The target was an HTH arsR-type domain-containing protein, or one domain of it: MSKSEAGLKLLPVIEQGCCAPLAAEPLSSEQSVDLAKAFKALGDPVRLRLLSLITSAQGESCVCDLTAAFDLTGPTISHHLKVLREAGLVGSERRGTWVYYWPRTETLSQLSGLLSAPGLVPGS

The starting binder was a nanobody: QLQLVESGGGLVQAGGSMRLSCAASRNSGEYAVGWHRQAPGKQRELVAKILRSRTYYADSVKGRFTISRDNTKNTVYLQMNSLKVEDTAVYYCAAYNFTTDEEYWGQGTQVTVSS

Predicted starting complex, target first:
Amino acid sequence: MSKSEAGLKLLPVIEQGCCAPLAAEPLSSEQSVDLAKAFKALGDPVRLRLLSLITSAQGESCVCDLTAAFDLTGPTISHHLKVLREAGLVGSERRGTWVYYWPRTETLSQLSGLLSAPGLVPGS
Amino acid sequence: QLQLVESGGGLVQAGGSMRLSCAASRNSGEYAVGWHRQAPGKQRELVAKILRSRTYYADSVKGRFTISRDNTKNTVYLQMNSLKVEDTAVYYCAAYNFTTDEEYWGQGTQVTVSS
């Protein structure tokens, strides 16, 4: 069990080398702007559920399966998926007449790492 | 340009059945097709939708309405059984393509359920 095997301090989580846990280092104002976009994308019950369907799927998710899970119109589902995609939380690809989605694990890992706080109890 | 024409509406007694049709002017197999309805003074609501072979129904119509698609005729149907007065509305067909973001609507067909 070595530092390089764990890769925790050297994970290439985002192209700009973001982000230590909040407890370890305060965010810059630029970092907080960018990261807030990701958290805003998650701050919606439809988008959280879409993300969970996409991340729990084995492989990629067809938009046809995703839309069948909601009583929402096509344009509404498409809007929510676009918000997730623009926040870097999912990738997508048109394959013929269908669009497929998958989780972007690098972004999810960055957010998980940012919020990780084993044993952290800020001064209450 | 995709044109949608609804047909099959009219007056029906409660407990009766009716089938609506949404005929597309060209191949619509790639579109998510939905039936929506709007009763007087109410917001338009999604009733049922079909994409590929996946279907969805609003809770208020589950077990009574069935959506189906005949790709050889470019037509989507809504079979409405056990109709209630509360089903009275203008019914609209809409088609949406997830790859192009194109959306098209029909002009609507009136369904009136009398008690």

Numbering runs sequentially along each chain, without an antibody scheme. All structures and effects were computed, not measured, and real binding may differ.

The target's site comprised two helical stretches, Val63 to Ala69 and Gly74 to Ser78, the loop between them, and strands and a loop around Trp98. The binder's CDR2 met the first helix, the connecting loop and Trp98. CDR3 covered the second helix and reached Arg94, while CDR1 touched Thr97.

## Mutant 1

The variant carrying Tyr96→Leu and Glu103→Tyr was predicted to bind far more weakly than the start. In CDR3, Tyr96 had rested on target Gly74, Pro75 and Ser78, hydrogen-bonding to the serine, while Glu103 only grazed Pro75. No reliable pose emerged, and losing the ring seemed the likelier cause.

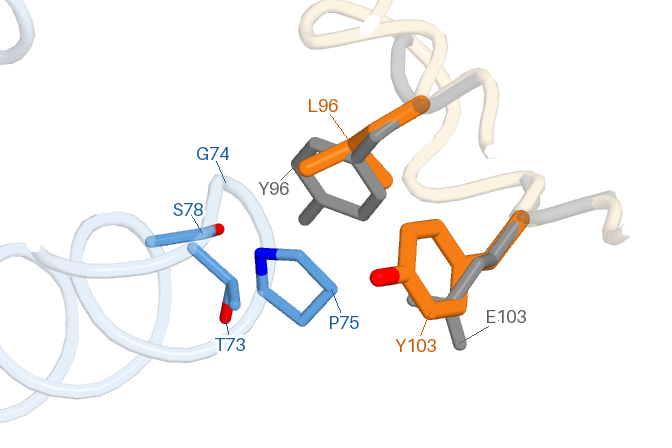
Tyr96→Leu and Glu103→Tyr overlaid on the earlier pose near target Pro75 and Ser78, with old side chains gray, new ones orange and target residues blue. In every panel, a dashed line is a polar contact in that particular model; only those that persist from model to model count as bonds in the text.

## Mutant 2

Following Arg52→Tyr, the nanobody was expected to bind less tightly. This CDR2 position kept its contacts with target Cys64 and Trp98 and added hydrogen bonds to Thr97 and the Trp98 backbone. Binder Leu51, however, lost contact with Trp98, which may have outweighed those gains.

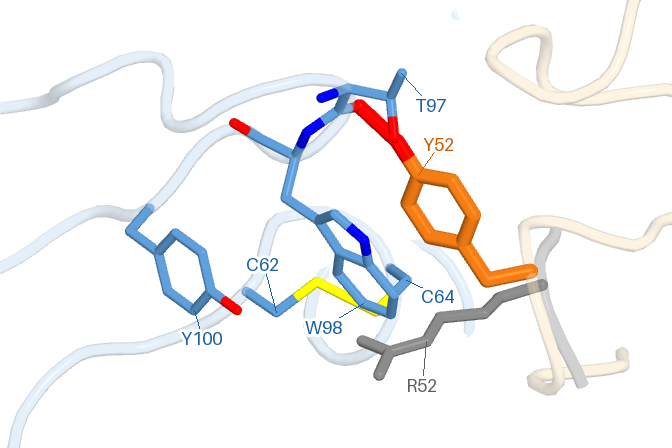
Arg52→Tyr beside target Cys64, Thr97 and Trp98.

## Mutant 3

Arg52→Ala with Asp101→Gln seemed to help predicted binding, giving the best design so far. Ala52 still touched target Cys64 and Trp98. In CDR3, position 101 lost its hydrogen bond to target Ser78, and Phe98 and Thr99 parted from Ser78 and Val99, respectively. These contacts did not explain the gain, and neither mutation could be credited alone.

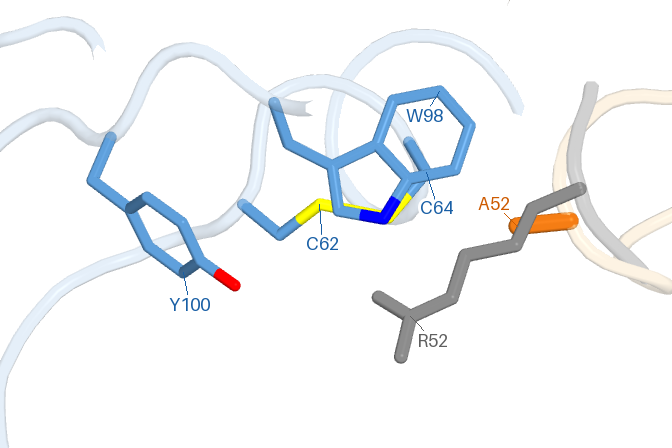
Arg52→Ala beside target Cys64 and Trp98.

## Mutant 4

Ala52→Tyr with Phe98→Ser pushed computed binding far below the best design so far. Binder Phe98 had lain against target Val63, Thr67, Gly74 and Ile77. The mutant could not be placed reliably; serine probably left this largely nonpolar patch uncovered, though tyrosine at 52 may also have contributed.

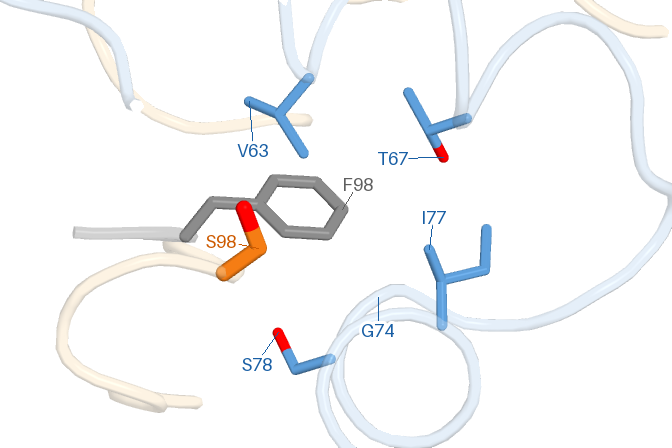
Phe98→Ser overlaid on the earlier pose near target Val63 and Ile77.

## Mutant 5

The binder was altered by Tyr56→Phe and Tyr96→Asp, and its modelled grip loosened greatly. In CDR2, Phe56 stayed against target Phe70 and Asp71. Asp96 touched Pro75 and hydrogen-bonded to the Gly74 backbone but lost Ser78, and binder Lys49 lost its bond to the target's Thr67 side chain. A small, charged group plausibly made a poor substitute for the ring.

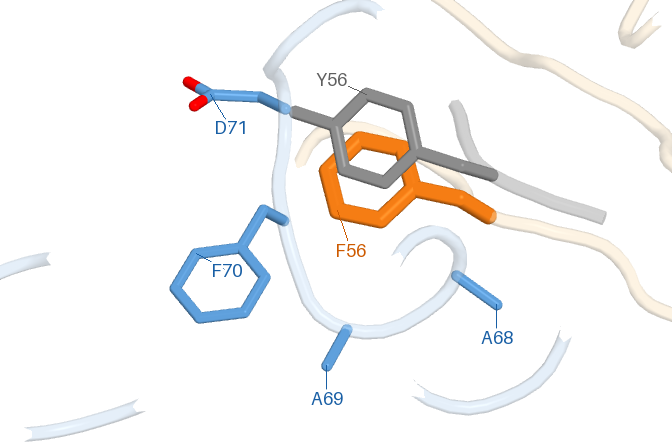
Tyr56→Phe beside target Phe70 and Asp71.

## Mutant 6

Were Ala52→Trp and Thr55→Tyr adopted, the prediction ran, the target would be held far more weakly. In CDR2, Ala52 had sat against target Cys64 and Trp98, and Thr55 had scarcely reached Ala68. Crowding by the larger rings was possible, but there was no dependable pose to confirm it.

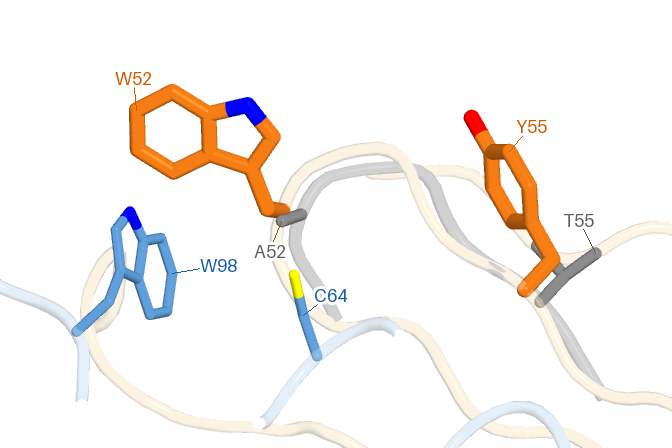
Ala52→Trp and Thr55→Tyr with target Cys64 and Trp98.

## Mutant 7

The Tyr56→Phe variant was predicted to bind more strongly, and the mutation was carried forward. The ring kept target Phe70 and Asp71 and gained Ala68, perhaps settling closer without its hydroxyl. This also pointed to Tyr96→Asp as the liability in mutant 5.

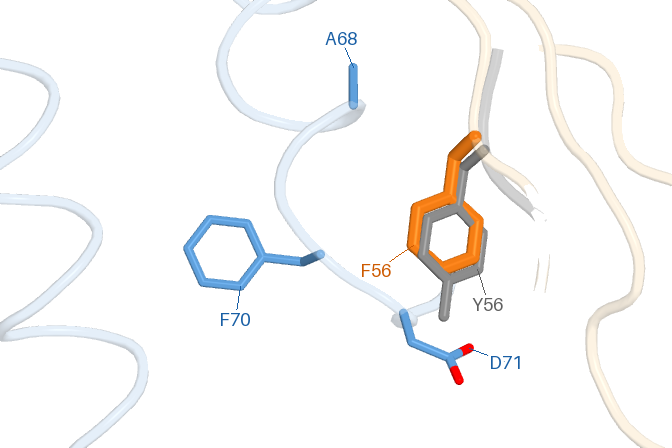
Tyr56→Phe among target Ala68, Phe70 and Asp71.

## Mutant 8

Following Thr55→Val and Thr99→Val, the nanobody was expected to bind about as tightly as the best design so far, and neither was kept. Each exchanged a hydroxyl for a methyl group. Val55 still only brushed target Ala68, while Val99 in CDR3 retained Arg94 and added Trp98 without evident benefit.

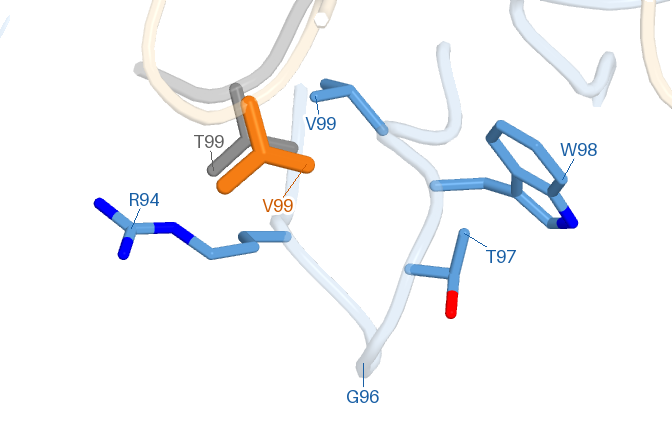
Thr99→Val near target Arg94 and Trp98.

## Mutant 9

Lys49→Leu with Phe56→Lys appeared to hurt predicted binding severely, leaving no trustworthy pose. Lys49 in CDR2 had hydrogen-bonded to the target backbone at Thr67, Phe70 and Leu72, and to the Thr67 side chain. An ammonium group suits the exposed carbonyls at a helix end, and leucine offers no equivalent. The ring at 56 was lost too, so the causes could not be separated.

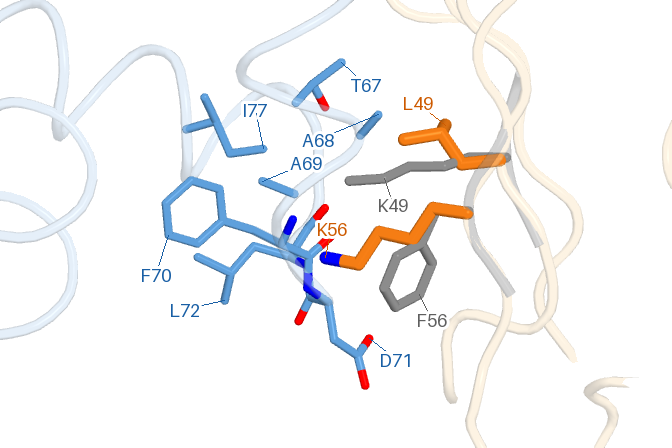
Lys49→Leu and Phe56→Lys overlaid on the earlier pose near target Thr67, Phe70 and Leu72.

## Mutant 10

Leu51→Tyr with Tyr96→Asn drove computed binding sharply downward. Leu51 in CDR2 had nestled against target Val63, Cys64 and Trp98, and Tyr96 had covered the start of the second helix. The new pose was uncertain; added bulk at 51, lost surface at 96 or both could have been responsible.

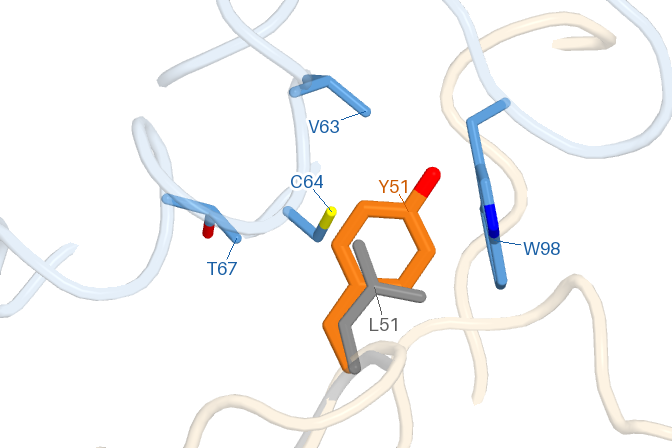
Leu51→Tyr overlaid on the earlier pose near target Val63, Cys64 and Trp98.

## Mutant 11

The binder received Ala32→Glu and Tyr96→Phe. Its predicted grip tightened, and both were kept. In CDR1, Ala32 had made no steady contact, whereas Glu32 lay against target Thr67 and hydrogen-bonded to it and to the Gly74 backbone. Phe96 preserved the packing on Gly74, Pro75 and Ser78 without the hydroxyl's bond, and binder Phe98 and Gln101 now engaged Ser78. The glutamate's reach may have helped, but neither mutation was tested alone.

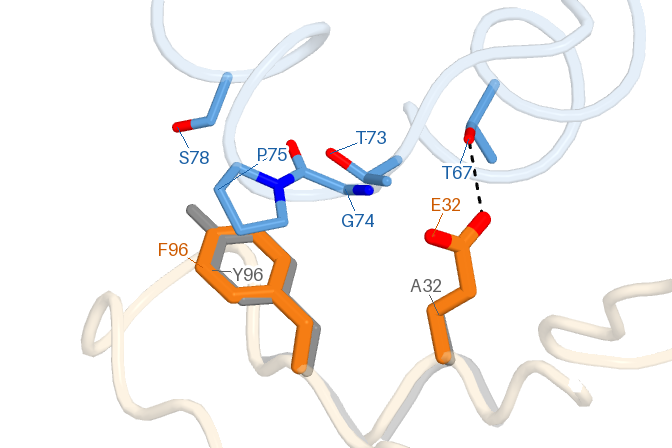
Ala32→Glu and Tyr96→Phe near target Thr67, Gly74, Pro75 and Ser78.

## Mutant 12

Had Phe98→Gln been adopted, the modelled hold on the target would have been far weaker. Glutamine touched target Val63 and hydrogen-bonded to the Gly74 backbone but gave up Thr67, Ile77 and Ser78. Binder Glu32 and Lys49 also lost some contact with Thr67. A new polar bond apparently could not replace the ring's broad packing.

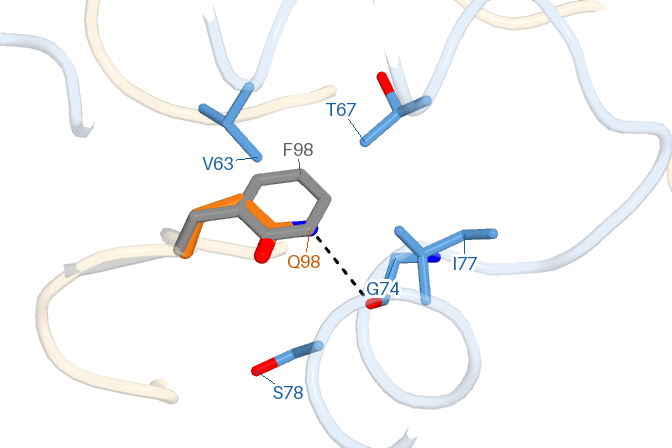
Phe98→Gln among target Val63, Thr67, Gly74 and Ile77.

## Mutant 13

The variant with Leu51→Gln and Phe96→Leu was predicted to bind much more weakly, and its placement was unresolved. One mutation made the residue facing target Cys64 and Trp98 polar, and the other removed the ring over Gly74, Pro75 and Ser78. Either could have spoiled the packing.

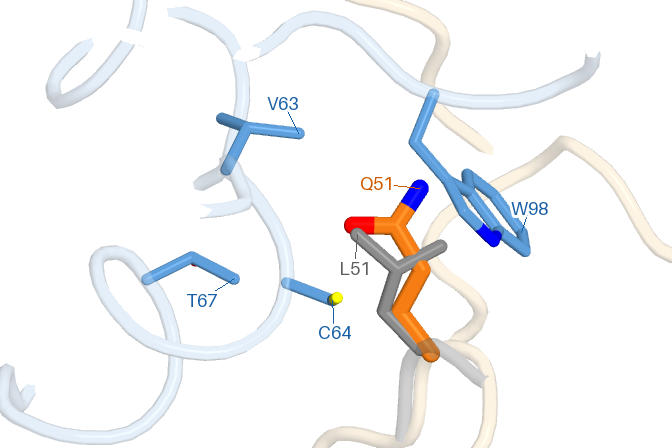
Leu51→Gln overlaid on the earlier pose near target Cys64 and Trp98.

## Mutant 14

Following Ala52→Gly, binding was expected to stay about level, and alanine was retained. Glycine lost target Cys64 and only skimmed Trp98, suggesting that the methyl group's contacts contributed little.

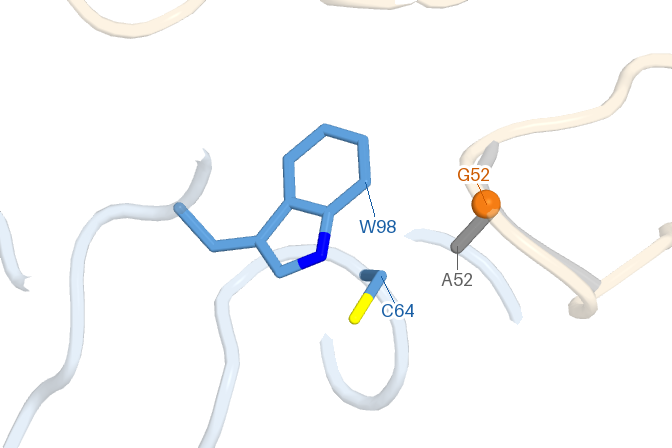
Ala52→Gly beside target Cys64 and Trp98.

## Mutant 15

Phe96→Val seemed to damage predicted binding greatly, and no convincing pose was found. Phenylalanine had spanned target Gly74, Pro75 and Ser78. Since valine is also nonpolar, this single mutation implied that the helix surface called for the reach and flat face of a ring.

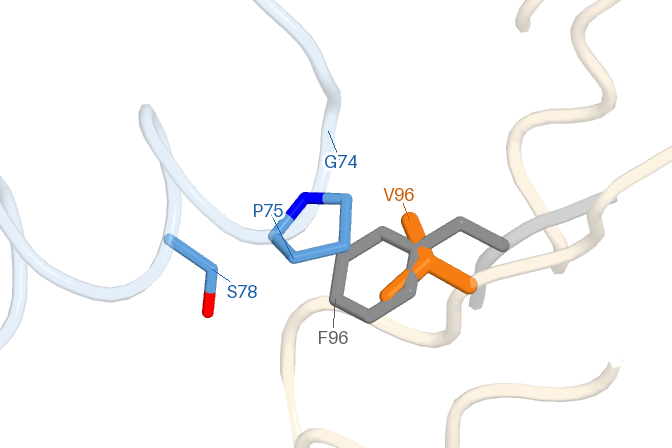
Phe96→Val with target Gly74, Pro75 and Ser78.

## Mutant 16

Phe98→Lys sent computed binding steeply downward. The ring had contacted target Val63, Thr67, Gly74, Ile77 and Ser78. Lysine's contacts could not be assigned, but a flexible, charged chain presumably suited this patch poorly, as polar glutamine had.

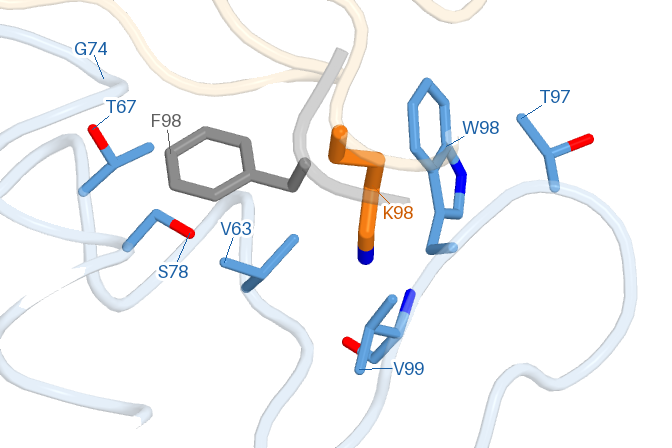
Phe98→Lys overlaid on the earlier pose near target Val63, Thr67 and Gly74.

## Mutant 17

The binder was changed by Arg54→Trp and Thr99→Ala, and its predicted grip loosened. In CDR2, Trp54 kept target Cys64 and Ala68 but replaced the salt bridge to Asp65 with packing and a hydrogen bond. Ala99 still touched target Arg94, while binder Ala52 lost Cys64. The missing charge pair was a plausible cause, though it was not isolated.

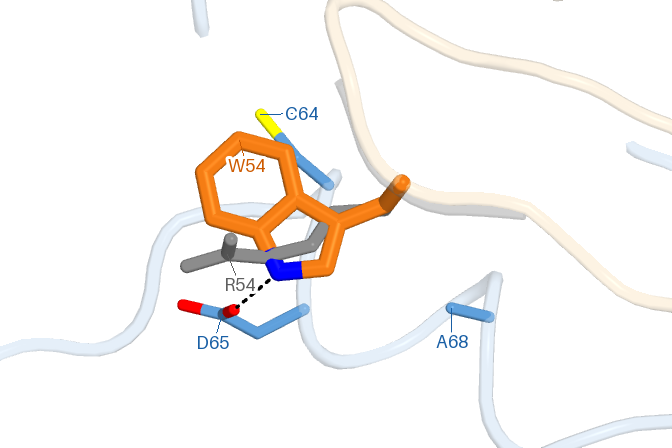
Arg54→Trp beside target Cys64, Asp65 and Ala68.

## The design and its target

Mutant 11 was best overall, with predicted binding far better than the start. It carried Ala32→Glu, Arg52→Ala, Tyr56→Phe, Tyr96→Phe and Asp101→Gln: QLQLVESGGGLVQAGGSMRLSCAASRNSGEYEVGWHRQAPGKQRELVAKILASRTFYADSVKGRFTISRDNTKNTVYLQMNSLKVEDTAVYYCAAFNFTTQEEYWGQGTQVTVSS

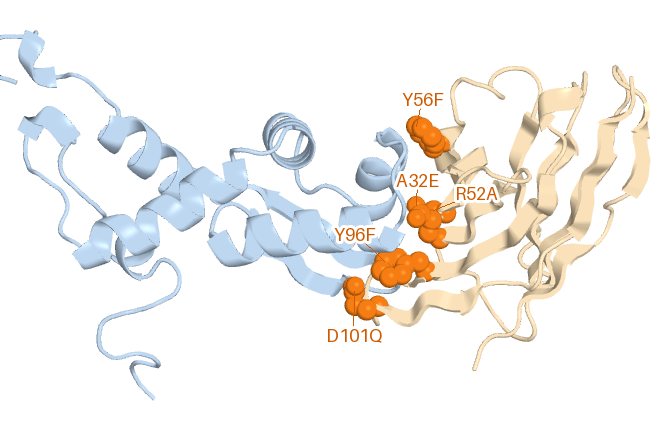
The final complex, with the target pale blue, the binder pale orange and side chains differing from the start as orange spheres.

The predictions favored aromatic rings at the heart of the interface: binder Phe98 against target Val63 and Ile77, phenylalanine or tyrosine at 96 over Gly74 and Pro75, and phenylalanine in preference to tyrosine at 56, beside Phe70. Around them, the favored design had Lys49 bonded to the target backbone, Glu32 reaching Thr67 and Gly74, Arg54 paired with Asp65, and Leu51 against Cys64 and Trp98, although the evidence for these came only from paired mutations.

A small residue sufficed at binder position 52, and valine was tolerated at 55 and 99. The predictions argued against a bulky ring at 52, against nonaromatic residues at 96 or 98, and against trading established packing for extra hydrogen bonds.